Student: The target is the bacterial alkaline phosphatase synthesis transcriptional regulatory protein PhoP: MAISKIMVVDDSTVDLLNLKNIVSDAGYQVITASSGQEAIDKSATEMPDLIFMDVVMQQMDGYQACREISHEPKTKHIPIIFVTSKGQKADRMWAEMQGGKSLVQKPYTPAQIIEQINAFQ

The starting nanobody, numbered sequentially along its chain, is: QVQLQESGGGLVQAGGSLRLSCAASRSISGLNYLNWYRQPPGMQRELVATIDSDDEAHYADSVKGRFTISRDRARNTVYLQMNSLKPEDTGVYYCNALKQNPRTYVYADYWGQGTQVTVSS

Backbone model:
Amino acid sequence: MAISKIMVVDDSTVDLLNLKNIVSDAGYQVITASSGQEAIDKSATEMPDLIFMDVVMQQMDGYQACREISHEPKTKHIPIIFVTSKGQKADRMWAEMQGGKSLVQKPYTPAQIIEQINAFQ
Amino acid sequence: QVQLQESGGGLVQAGGSLRLSCAASRSISGLNYLNWYRQPPGMQRELVATIDSDDEAHYADSVKGRFTISRDRARNTVYLQMNSLKPEDTGVYYCNALKQNPRTYVYADYWGQGTQVTVSS
């Protein structure tokens, strides 16, 4: 299925809106979540085609949110791409174990974000 | 629909100040975010300041302490006060408003036409 609606998750308002703008400028509908719990809830109700997920968030980190989305039958098909300052090899291996499909390290370029989307079309 | 028009751009020497204004065609009280983006020559748009419906402001690291976003609900106008300007601040500045559909959570973007800011060394 073609990707048309993308969710962006970050508890930093500036980071959230910057990524939202990159994704919407590329022609996708964007919804946002400012917490891991909000991301879980909106995944179930809004059924985005792809999720960009920050890892370091208060209360529930992105790995925990990814695990919950990936275990739910209704949402487990949604590819999750982590966007985080933590991009060492061990972080990439851990992200895959949590159910993530890829990881983009901050700071990133718009081209890096678009490349991730294109990989799942 | 919200129409946005920026004004107040121009040529200024480094260290100087400018105040940008963004007039909205209708009430700004129901919008989720009011934002200022800038597009440096040959580069992607980047968020510089955002103000939410609770009047909480957030800034890109590159402008913190120098730029202030504010709004006047009675005049349906958003402002960006830019102090201690640097040549790196040169670009087209865009006013942006985000309205979230309460049922789908998808954001509608409204953009102004932009105003040029040029900071000479």

Tutor: Every structure and outcome here comes from prediction rather than measurement.

Student: In the first trial, would T50K with T104I hurt how the binder sticks?

Tutor: Yes, it's predicted to hurt badly. The binder's Thr50, in CDR2, rests against target Leu17, while Thr104 in CDR3 only grazes target Ile31 and Glu46. The variant cannot be placed reliably. A charged lysine may suit the nonpolar leucine poorly, but either change could be responsible.

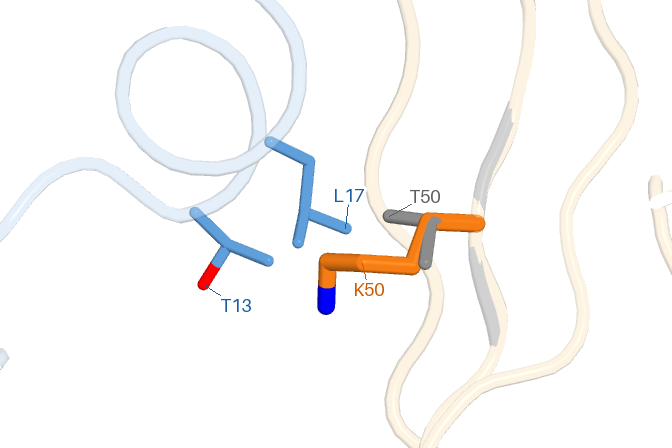
T50K overlaid on the parent's pose near target Thr13 and Leu17, with the old side chain gray, the new one orange and target residues blue. Each close-up shows one of several predicted models, with close polar atoms joined by dashes; a bond that most other predictions lack is treated as absent in the text.

Student: True or false: Y59L with D109Y strengthens binding.

Tutor: False; predicted binding gets much weaker. Asp109 in CDR3 forms a salt bridge with target Lys20, which neutral tyrosine cannot reproduce. Tyr59 in CDR2 only brushes target Val14. The lost charge is a plausible cause, though no dependable model of the variant shows it.

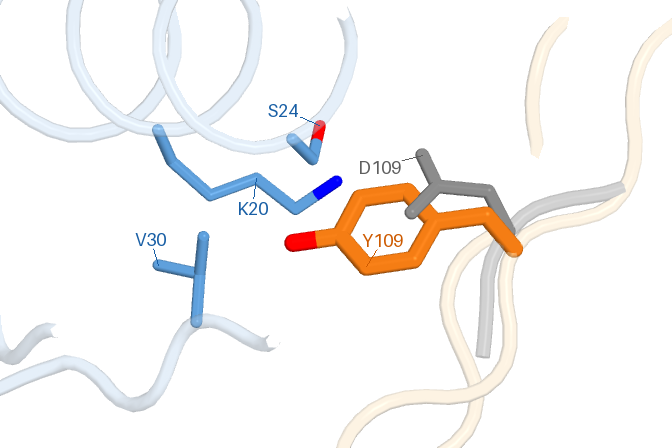
D109Y overlaid on the parent's pose, with target Lys20, Ser24 and Val30.

Student: Can you tell me whether T104F with Y107Q damages the interface?

Tutor: Yes, binding is expected to suffer greatly, and no clear binding arrangement emerges. Tyr107 in CDR3 lies against target Lys20 and Thr32 and hydrogen-bonds to the latter. Glutamine can hydrogen-bond but lacks the broad ring, and phenylalanine may be too bulky at 104.

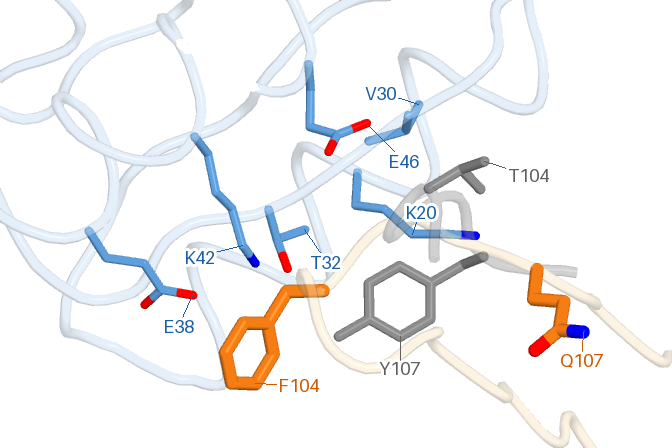
T104F and Y107Q on the parent's pose, with target Lys20, Val30, Thr32, Glu38, Lys42 and Glu46.

Student: Would Y105N with V106N count as affinity-maturing?

Tutor: No, predicted affinity erodes sharply. In CDR3, Tyr105 covers target Ile31, Lys42 and Glu46, and Val106 meets target Gln29. The variant's placement is uncertain, but two small polar asparagines probably offer too little nonpolar surface.

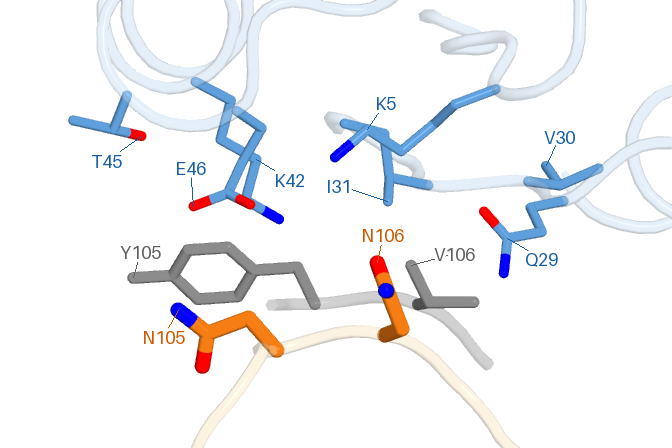
Y105N and V106N on the parent's pose, near target residues including Gln29, Ile31, Lys42 and Glu46.

Student: Would D54G with A108S hurt binding?

Tutor: No, it's predicted to help, actually, and this variant becomes the parent. Neither binder position, 54 in CDR2 or 108 in CDR3, touches the target consistently before or after, so contacts don't explain the gain. Flexible glycine or polar serine might favor a useful loop shape, but neither is tested alone.

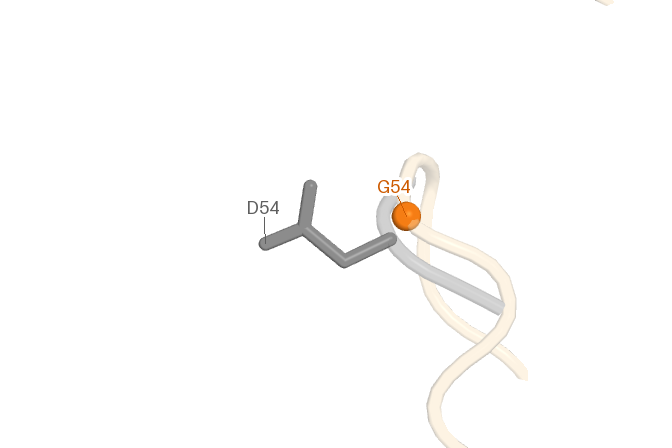
D54G, with no target residue close enough to be drawn.

Student: True or false: Y33L with Y105W tightens binding.

Tutor: False; modelled binding is far weaker, with no trustworthy placement. Tyr33 in CDR1 leans on target Leu17, and leucine may not fill the space its ring leaves. Tryptophan could also be too large for Tyr105's spot among target Ile31, Lys42 and Glu46.

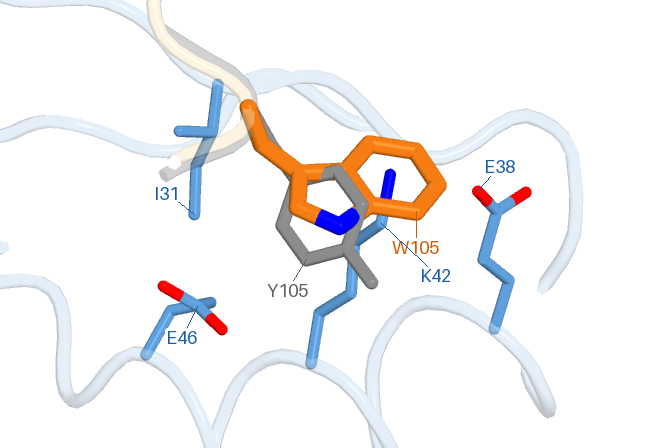
Y105W on the parent's pose, with target Ile31, Glu38, Lys42 and Glu46.

Student: Does R103I with V106K damage the interface?

Tutor: Yes, predicted binding suffers severely. Arg103 in CDR3 skims target Glu46, and Val106 sits against target Gln29. The new contacts are unresolved, but lysine at 106 might be repelled by the target's nearby Lys5, while isoleucine gives up any attraction to Glu46.

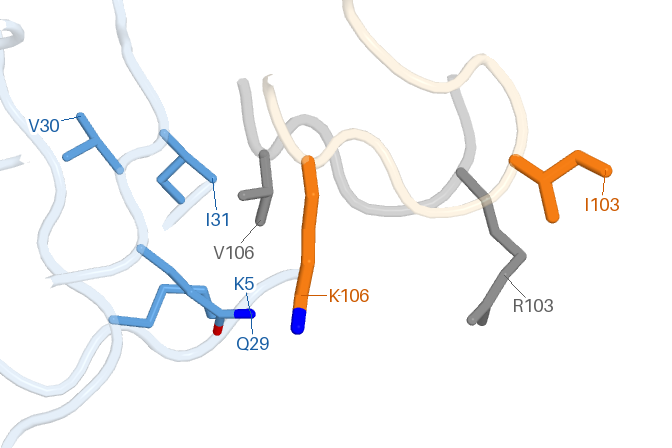
V106K and R103I on the parent's pose, with target Lys5, Gln29, Val30 and Ile31.

Student: Would T50E with T104Y mature affinity?

Tutor: No, computed affinity falls steeply, and the binder finds no convincing fit. Both charges have now fared poorly in place of Thr50, suggesting that target Leu17 prefers an uncharged neighbor. However, both trials also enlarge binder residue 104.

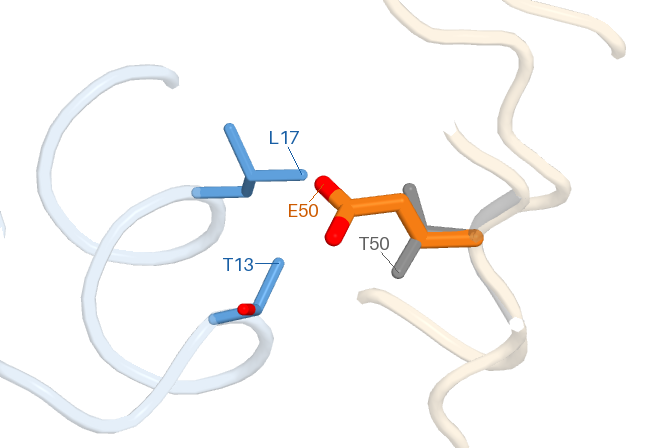
T50E on the parent's pose, with target Thr13 and Leu17.

Student: Would T104Y with D109Q loosen the binder's hold?

Tutor: Yes, it's predicted to hurt greatly, leaving the complex ill-defined. Glutamine is polar but lacks the charge that pairs Asp109 with target Lys20. That fits the D109Y trial, although tyrosine at 104 may contribute too.

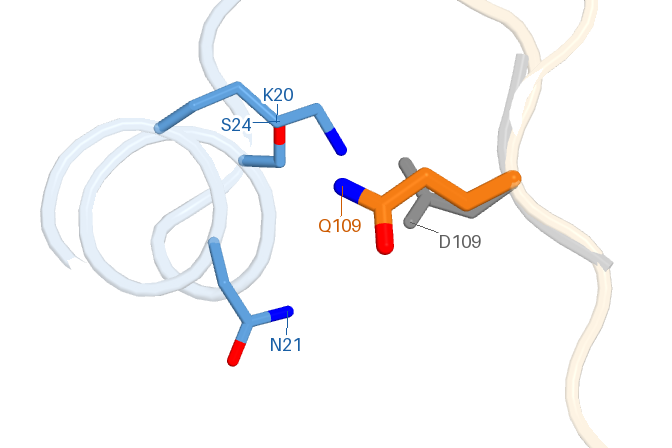
D109Q on the parent's pose, with target Lys20, Asn21 and Ser24.

Student: True or false: Q100E with V106I strengthens binding.

Tutor: True, predicted binding improves, and both CDR3 changes join the parent. Gln100 hardly reaches target Lys42, whereas negatively charged Glu100 forms a salt bridge with it. Ile106, one carbon larger than valine, keeps the contact with target Gln29 and also reaches Lys5. The binder's Tyr107 loses its hydrogen bond to target Thr32, apparently an affordable cost. Either change, or both, could supply the gain.

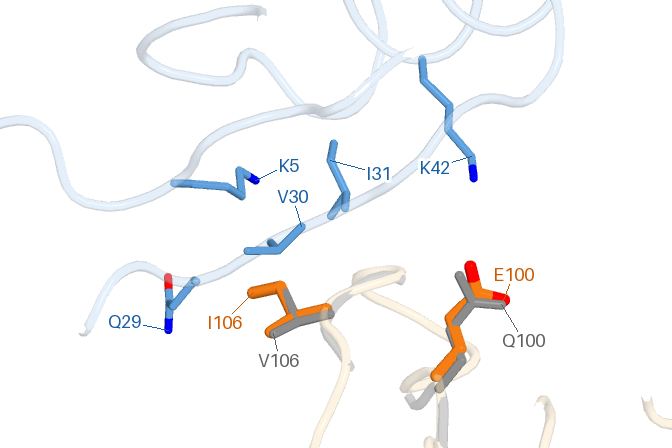
V106I and Q100E, with target Lys5, Gln29, Val30, Ile31 and Lys42.

Student: Can you say whether L98Y with R103I harms the interface?

Tutor: Yes, binding is expected to suffer heavily. Leu98 in CDR3 rests on target Lys20. Tyrosine keeps that contact, adds target Thr32 and hydrogen-bonds to the backbone of Val30, while binder Asp109 gains a hydrogen bond to target Ser24. But Ile103 lacks arginine's faint contact with target Glu46, Tyr105 leaves target Ile31, and Ile106 leaves target Lys5 and Gln29. The loop seems to shift, losing more than it gains.

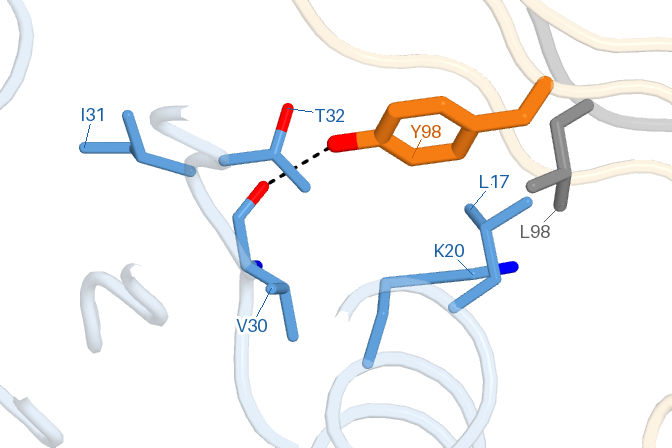
L98Y, with target Leu17, Lys20, Val30, Ile31 and Thr32.

Student: Is Y33V with Y105F affinity-maturing?

Tutor: No, predicted affinity drops a long way, and the variant has no reliable orientation. Valine has less reach than Tyr33 toward target Leu17. Phenylalanine keeps Tyr105's ring but removes its hydroxyl near target Lys42 and Glu46. That looks milder, but the effects cannot be separated.

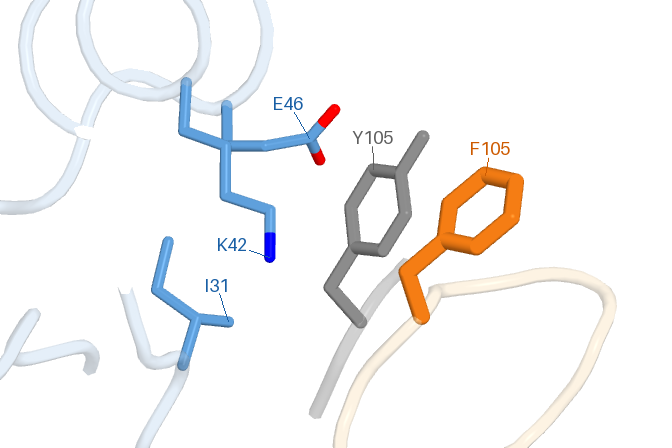
Y105F on the parent's pose, with target Ile31, Lys42 and Glu46.

Student: Would Y59N with L98F hurt how the binder sticks?

Tutor: Yes, a large loss is predicted, with the new contacts uncertain. As with L98Y, a rigid ring may fit beside target Lys20 less well than leucine. Tyr59 scarcely meets target Val14, but might support the binder's own structure.

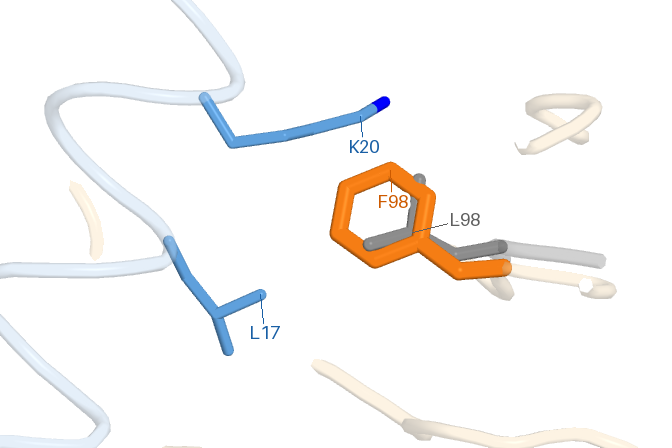
L98F, with target Leu17 and Lys20.

Student: True or false: H58Y with I106V improves binding.

Tutor: False; computed binding gets far weaker. In CDR2, tyrosine keeps His58's contact with target Thr13, which binder Tyr33 now touches too. Returning to Val106 retains target Gln29 but gives up Lys5. That may contribute, though the contacts hardly explain so large a drop.

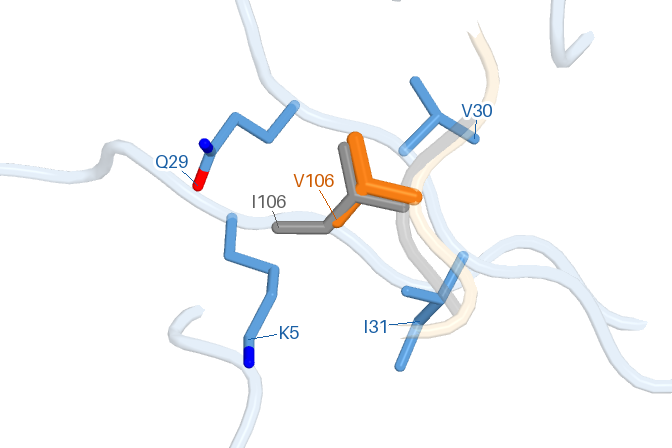
I106V, with target Lys5, Gln29, Val30 and Ile31.

Student: Does L98P with T104V damage the interface?

Tutor: Yes, modelled binding suffers badly, and no credible complex results. Proline lacks Leu98's reach toward target Lys20 and may distort the backbone at the base of CDR3. Valine resembles Thr104 in shape but removes its hydroxyl near target Glu46.

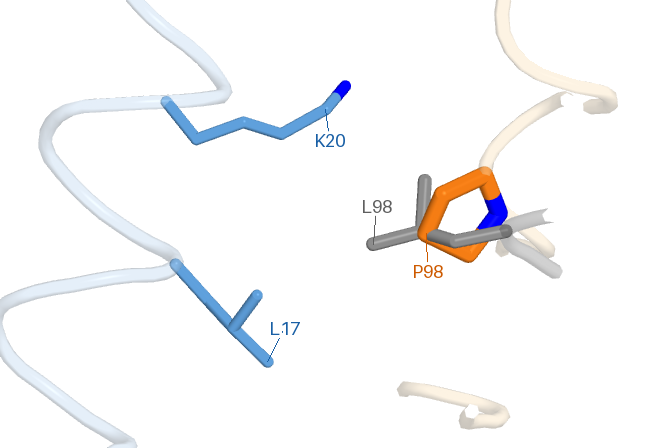
L98P on the parent's pose, with target Leu17 and Lys20.

Student: Would Y59S with I106V be considered affinity-maturing?

Tutor: No, it erodes predicted affinity, though less than H58Y with I106V does. Ser59 grazes target Val14 as tyrosine does, Val106 again loses target Lys5, and the binder's framework Tyr37 loses its hydrogen bond to the backbone of target Leu17. Both reversions point toward isoleucine at 106, though neither isolates it.

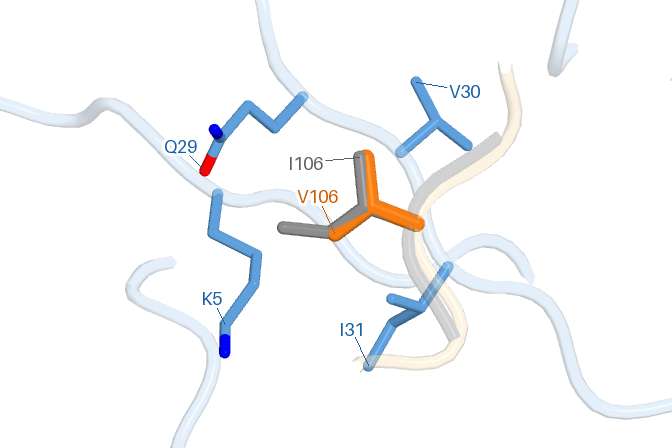
I106V, beside target Lys5, Gln29, Val30 and Ile31.

Student: Would N35L with I106Q hurt binding?

Tutor: Yes, it's predicted to hurt a great deal, and the binder's position becomes unclear. Glutamine replaces the branched hydrocarbon that Ile106 lays against target Lys5 and Gln29. Asn35 in CDR1 only brushes target Leu17, and leucine there might disturb neighboring side chains.

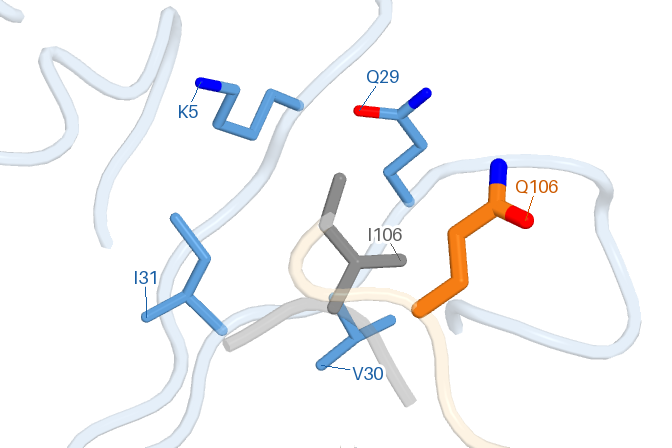
I106Q on the parent's pose, with target Lys5, Gln29, Val30 and Ile31.

Student: Which design comes out best overall?

Tutor: The one carrying D54G, Q100E, V106I and A108S. It is predicted to bind far better than the start, with a confidently modelled interface: QVQLQESGGGLVQAGGSLRLSCAASRSISGLNYLNWYRQPPGMQRELVATIDSGDEAHYADSVKGRFTISRDRARNTVYLQMNSLKPEDTGVYYCNALKENPRTYIYSDYWGQGTQVTVSS

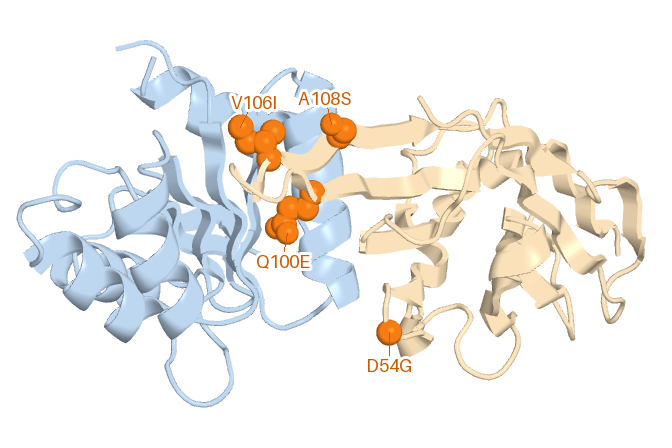
The final complex, with the target pale blue, the binder pale orange and side chains that differ from the start as orange spheres.

Student: What does this target want from a binder?

Tutor: The predictions favor uncharged packing around target Thr13, Val14 and Leu17, supplied by binder Tyr33, Leu47, Thr50 and His58. The framework contributes a good deal in the final model: Tyr37 hydrogen-bonds to target Leu17's backbone, Leu47's backbone to target Asn18, and Arg45 to target Asn21. Arg45 also pairs with target Asp25, Tyr37 and Trp111 lie against target Asn21, and Gln44 meets target Pro110.

In CDR3, they favor acids facing lysines: Asp109 for target Lys20 and Glu100 for target Lys42. They also favor aliphatic side chains, with Leu98 on target Lys20 and Ile106 across target Lys5 and Gln29. Tyr105 supplies a ring against target Ile31, Lys42 and Glu46, and Tyr107 another against target Lys20 and Thr32, plus a backbone hydrogen bond to Val30. Gly54 and Ser108 are worth keeping together, despite making no steady contact.

The predictions disfavor charge at binder position 50, rings or proline at 98, neutral residues at 109, polar ones at 106, and replacing Arg103, Thr104 or the tyrosines at 33, 59, 105 and 107. Since every trial pairs two changes, each single-position preference remains an inference.